Client: A tryptophan lies among the strands of this site, on a protein kinase domain-containing protein from Streptomycetaceae.

The target is: MNGISFMASFIARGRLHGVGIGSSIGEVDEALKADFIEVIDEEYGTLRRDYGFVELYFSGGPGEWVMTSGMIELHRLAADDHGMAAEWRRDTGVEFPEYCSWSELKGELSRTPGVPELDLRPQGGYLEYRAPETKVSVLVVDSEEGRDDCPGRGDVWSLSLG

My starting minibinder is: MRRGEKLTKEQKKEIKKLMEELLEEKGIIVIPSRMNEENGEPEDVKVLLIIDANGSLSQKAFASVEDAIEFLKSLL

Consultant: Every structure and outcome here is computed, with no laboratory measurement behind it.

Client: Does glutamate 37 to glutamine make a better binder?

Consultant: Yes, a better one is predicted, and it becomes the baseline. Neither loop residue steadily touches the target. Binder Gly55 gains a backbone hydrogen bond to target Ser59, but no direct contact explains the improvement.

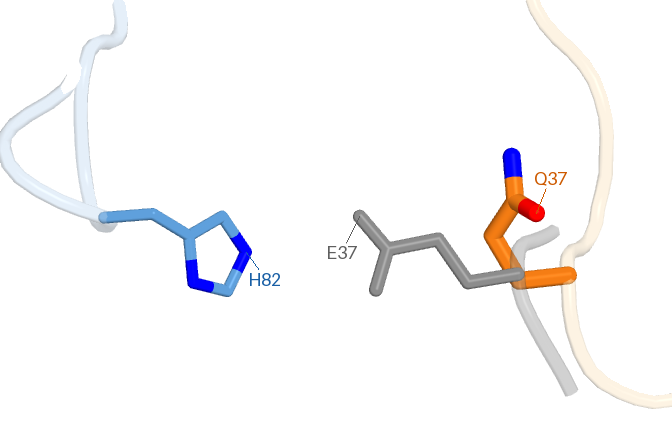
Glutamate 37 to glutamine with target His82; old side chains are gray, new ones orange and target residues blue. Throughout, dashed lines are the polar contacts of just the one model drawn; some don't hold up in repeat predictions, and the text doesn't count them.

Client: Do methionine 1 to phenylalanine, leucine 49 to phenylalanine and leucine 57 to alanine tighten or loosen the complex?

Consultant: They loosen the modelled complex. On the binder's strands, Phe49 reaches beyond target Met71 to Tyr57 and Ser160, while Ala57 gives up packing against target Ser69 and Met71. That loss may matter, though no edit is isolated.

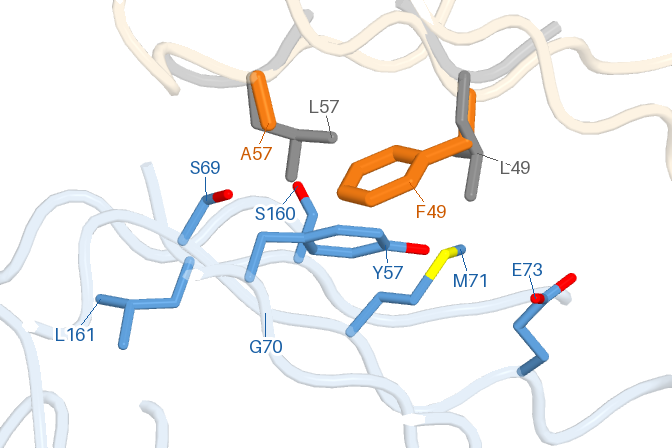
Leucine 49 to phenylalanine and leucine 57 to alanine, with target Tyr57, Ser69 and Met71.

Client: Is binding gained or reduced with lysine 46 to serine plus alanine 61 to methionine?

Consultant: Greatly reduced, in the prediction. In the binder's loops, Ser46 gains a hydrogen bond to target Tyr126, but Met61 loses alanine's backbone bond to target Gln123, possibly a useful anchor.

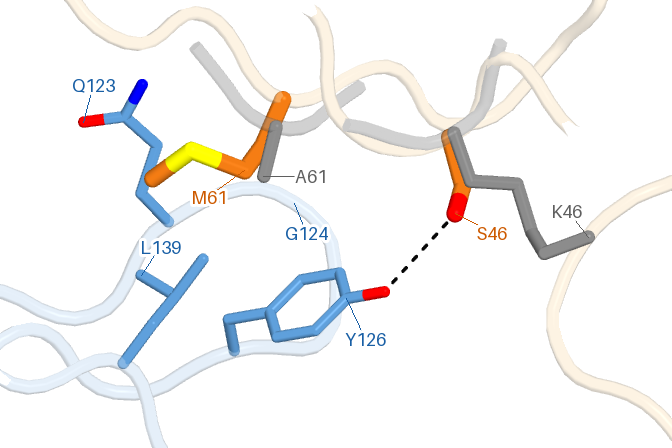
Lysine 46 to serine and alanine 61 to methionine, with target Gln123 and Tyr126.

Client: What comes of leucine 23 to tyrosine, valine 47 to isoleucine and leucine 57 to valine?

Consultant: A large predicted reduction. The baseline's Val47 rests against target Tyr126, Leu139 and Trp157, but this variant cannot be placed reliably, so contacts cannot assign blame.

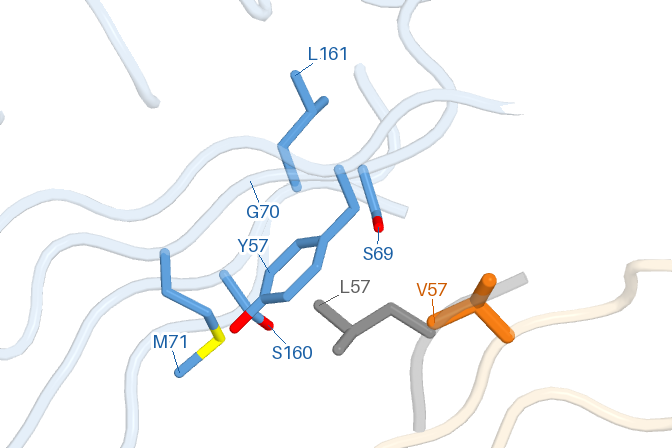
Leucine 57 to valine, with target Ser69 and Met71.

Client: Is alanine 63 to glutamate likely to strengthen binding?

Consultant: Yes, that is predicted, and the edit is kept. This loop position goes from grazing target Gly124 to packing against it, perhaps through glutamate's longer reach.

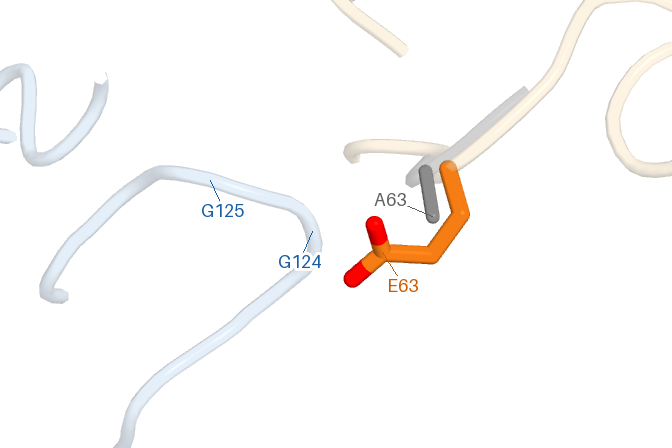
Alanine 63 to glutamate, with target Gly124 and Gly125.

Client: Could arginine 3 to lysine with alanine 61 to methionine cost some grip?

Consultant: Yes, the modelled grip loosens. Binder Lys3 engages target Glu145 and Gly146, which arginine only brushes, but Met61 again loses the bond to target Gln123, which may outweigh that.

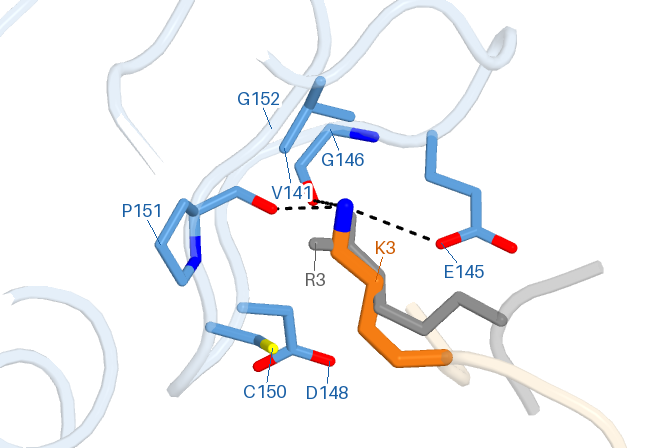
Arginine 3 to lysine, with target Glu145 and Gly146.

Client: Does leucine 23 to lysine beat the baseline?

Consultant: No, it is predicted to bind less well. Both helix residues skim target Asp41 and Tyr44, but binder Ala53 loses its packing on that tyrosine, suggesting an indirect effect.

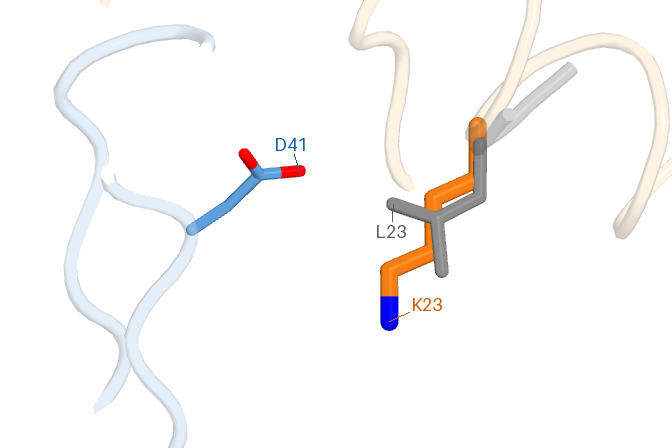
Leucine 23 to lysine, with target Asp41.

Client: Is the complex tighter or looser with arginine 3 to glutamine and leucine 23 to phenylalanine?

Consultant: Looser, as modelled. Binder Phe23 packs against target Asp41, while Gln3 loses arginine's light contact with the target's acidic Glu145 and Asp148. Lost charge or added bulk could be responsible.

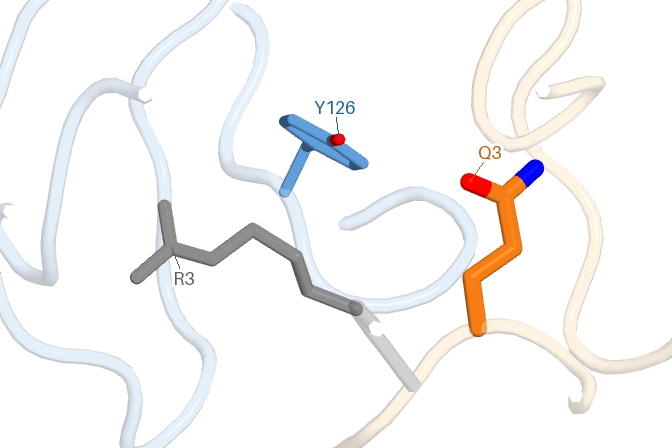
Arginine 3 to glutamine, with target Tyr126 and the old binder laid onto the new pose.

Client: Do serine 33 to proline, leucine 49 to arginine and alanine 61 to methionine raise or reduce binding?

Consultant: Neither; predicted binding is about level, so the baseline stays. Binder Arg49 still packs against target Met71 and adds a salt bridge to Glu73, and binder Met61 keeps its backbone bond here. Lost contacts with target Arg48, Tyr44 and Ser69 may offset the gains.

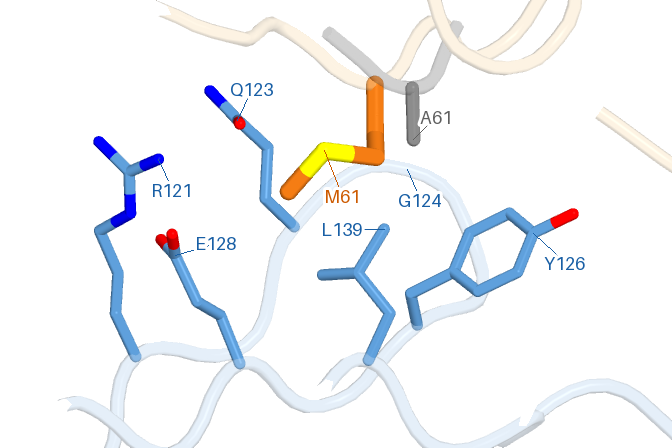
Alanine 61 to methionine, with target Gln123, Tyr126 and Glu128.

Client: What is the outcome of leucine 23 to glycine?

Consultant: A steep fall in predicted binding. The binder's backbone loses hydrogen bonds to target Tyr44, Ser59 and Ser69. Leucine hardly meets the target, so it may support the binder's helix, which flexible glycine would unsettle.

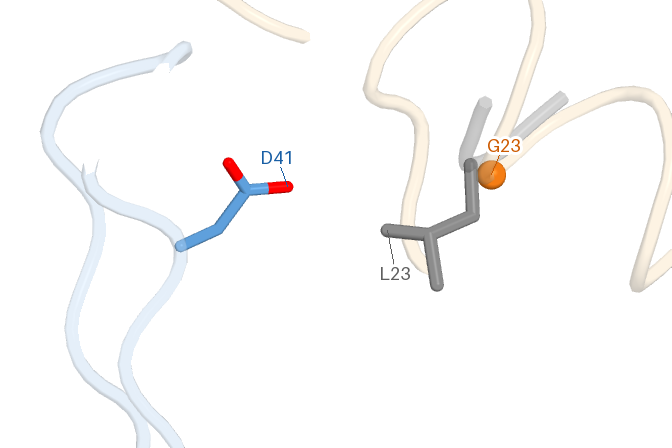
Leucine 23 to glycine, with target Asp41.

Client: Would serine 33 to proline alone strengthen binding?

Consultant: No, it is predicted to be neutral, and is not kept. This strand position goes from brushing target Trp157 to packing against it, without evident benefit.

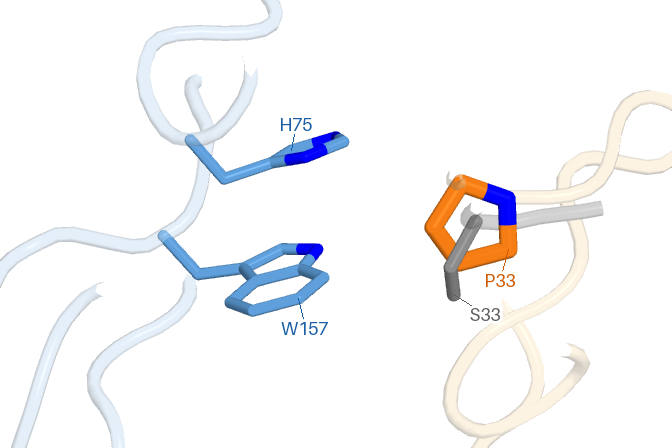
Serine 33 to proline, with target His75 and Trp157.

Client: Could glycine 27 to isoleucine cost grip?

Consultant: Yes, the predicted grip weakens sharply, leaving no dependable pose. Glycine lies in a loop beside target Tyr44, where a branched side chain may not fit the turn.

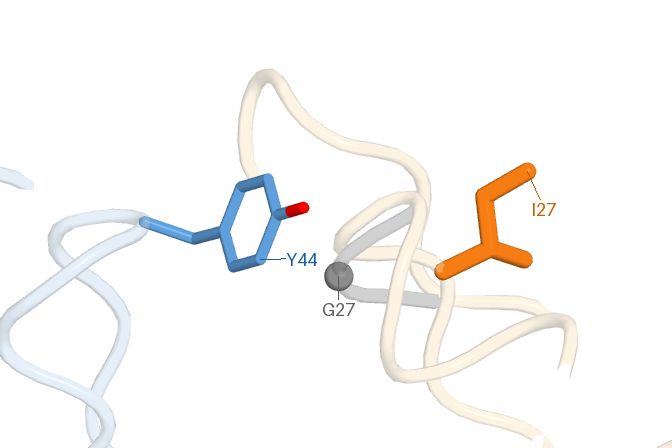
Glycine 27 to isoleucine, with target Tyr44 and the variant laid onto the earlier pose.

Client: Is leucine 57 to serine better than the baseline?

Consultant: No, it is predicted to be far poorer. Packing against target Ser69 and Met71 disappears, as do contacts elsewhere with Tyr44 and Ser59. Small, polar serine probably cannot cover the hydrophobic methionine as leucine does.

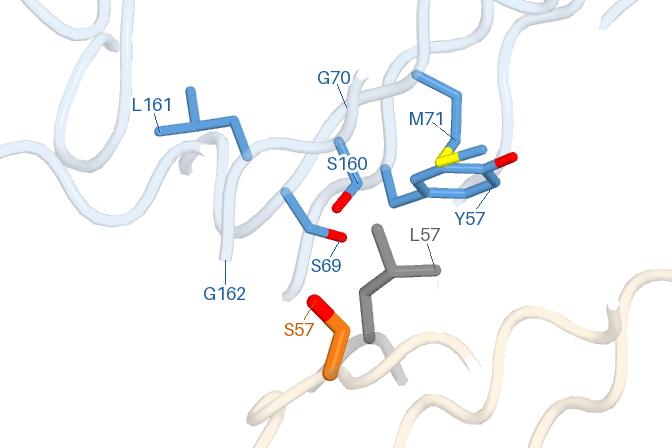
Leucine 57 to serine, with target Ser69 and Met71.

Client: Do aspartate 44 to glutamine, lysine 46 to serine and phenylalanine 62 to leucine tighten or loosen things?

Consultant: They tighten the modelled complex, and all carry forward. Binder Ser46 adds a hydrogen bond to the packing on target Tyr126, while Gln44 and Leu62 make only glancing contact. Binder Met1 and Arg3 also engage target Gly124 and Trp157, respectively. No single edit earns the credit, especially as Ser46 appears in an earlier, much poorer variant.

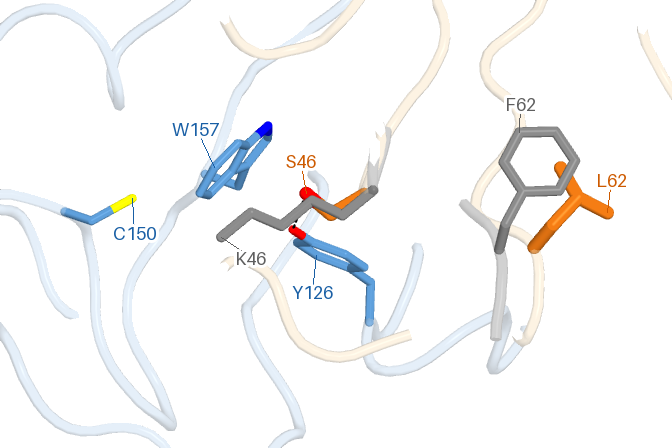
Lysine 46 to serine and phenylalanine 62 to leucine, with target Tyr126 and Trp157.

Client: On this baseline, is binding gained or reduced with leucine 23 to lysine?

Consultant: Heavily reduced, by prediction. Its own faint contacts persist, but backbone bonds to target Gly124 and Tyr44 vanish, again suggesting a structural role for leucine.

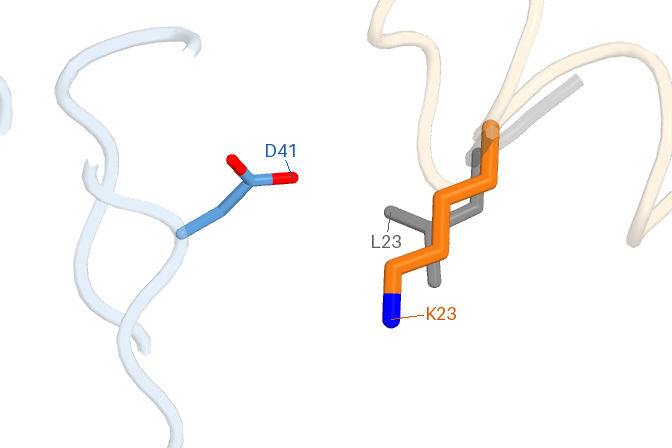
Leucine 23 to lysine, with target Asp41.

Client: What results from isoleucine 31 to histidine with leucine 62 to serine?

Consultant: A large drop in computed binding. Binder strand position 31 trades packing on target Arg48 and Tyr57 for hydrogen bonds to Glu55, Glu73 and Arg76. Polar bonds may poorly repay lost hydrophobic burial, though binder Ser62, still grazing target Gly124, could contribute.

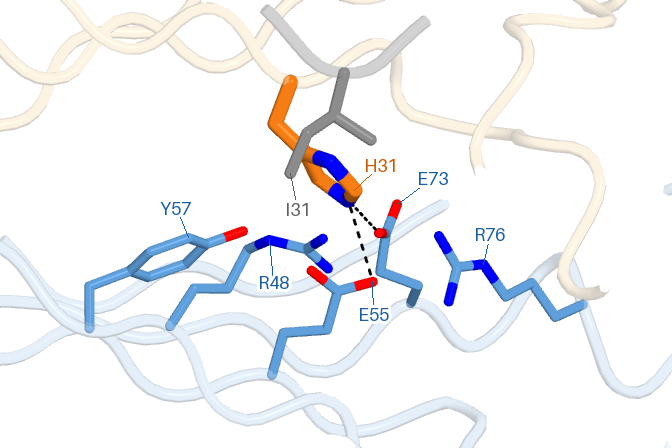
Isoleucine 31 to histidine, with target Arg48, Glu55 and Tyr57.

Client: Is glutamate 63 to glycine likely to strengthen binding?

Consultant: No, it is expected to weaken it greatly. Light contact with target Gly124 gives way to a backbone bond to Tyr126, and the binder sits differently, perhaps because its loop is more flexible.

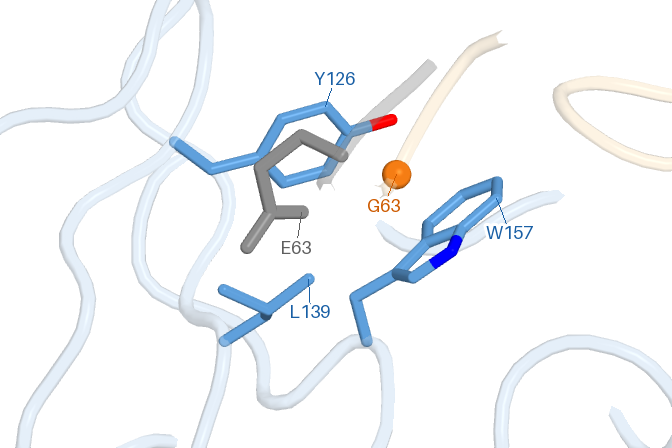
Glutamate 63 to glycine, with target Tyr126 and the old binder laid onto the new pose.

Client: Could arginine 3 to lysine with glutamine 37 to glutamate cost grip?

Consultant: No, the predicted grip tightens, and both are kept. Binder Lys3 loses arginine's salt bridge to target Glu145, retains the hydrogen bonds to that loop and adds packing on Val141. Slimmer lysine may fit better, though the restored binder Glu37, still without steady contact, could act indirectly.

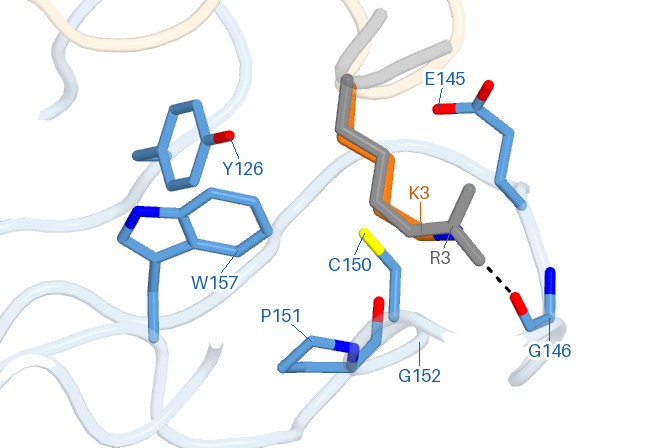
Arginine 3 to lysine, with target Glu145, Pro151 and Trp157.

Client: Does arginine 34 to histidine make a better binder?

Consultant: No, a poorer one is predicted. Arginine reaches from its strand to hydrogen-bond with the backbone of target Asp149; histidine loses that contact, probably being too short.

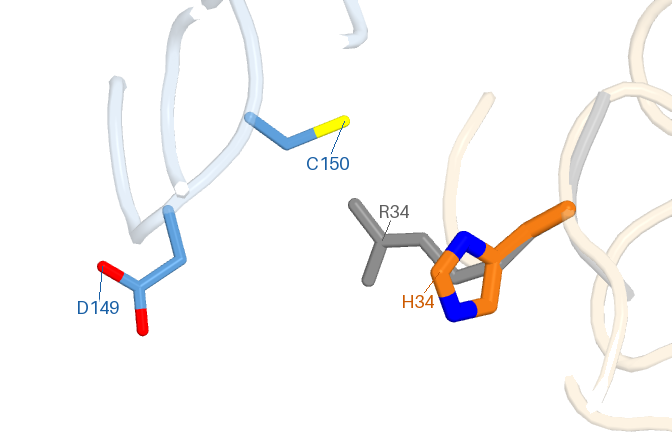
Arginine 34 to histidine, with target Asp149 and Cys150.

Client: Which design is best overall?

Consultant: The one carrying Lys3, Gln44, Ser46, Leu62 and Glu63, with position 37 back at glutamate. It is predicted to bind far better than the start, with a confidently modelled interface.

Its sequence is: MRKGEKLTKEQKKEIKKLMEELLEEKGIIVIPSRMNEENGEPEQVSVLLIIDANGSLSQKALESVEDAIEFLKSLL

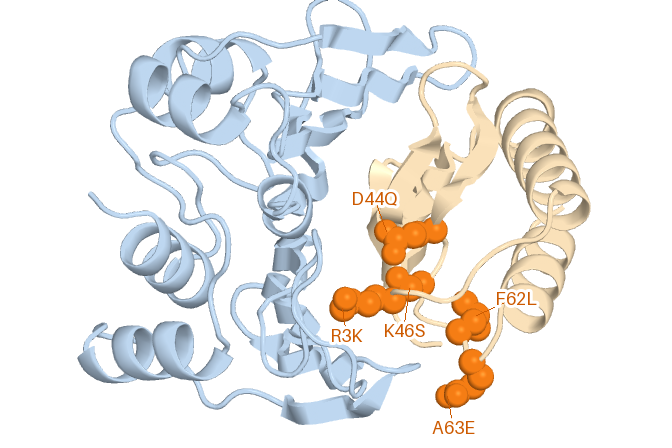
The final complex, with the target pale blue, the binder pale orange and side chains differing from the start as orange spheres.

Client: What does this target want from a binder?

Consultant: The predictions favor a hydrophobic strand face: binder Ile31 and Ile51 on target Tyr57, binder Leu49 and Leu57 on target Met71, and binder Val47 against target Tyr126, Leu139 and Trp157. Around it, they favor hydrogen bonds, with binder Lys3 and Arg34 reaching the target's acidic loop, binder Ser46 meeting target Tyr126, binder Gln59 meeting target Ser158 and Ser160, and the backbone of small binder Ala61 meeting target Gln123.

They also favor keeping the binder's Leu23, Gly27 and Glu63, despite their light contact. They argue against shrinking position 57 or 34 and, less certainly because the edits come in groups, against histidine at 31 or methionine at 61. Extra contacts alone do not ensure better predicted binding.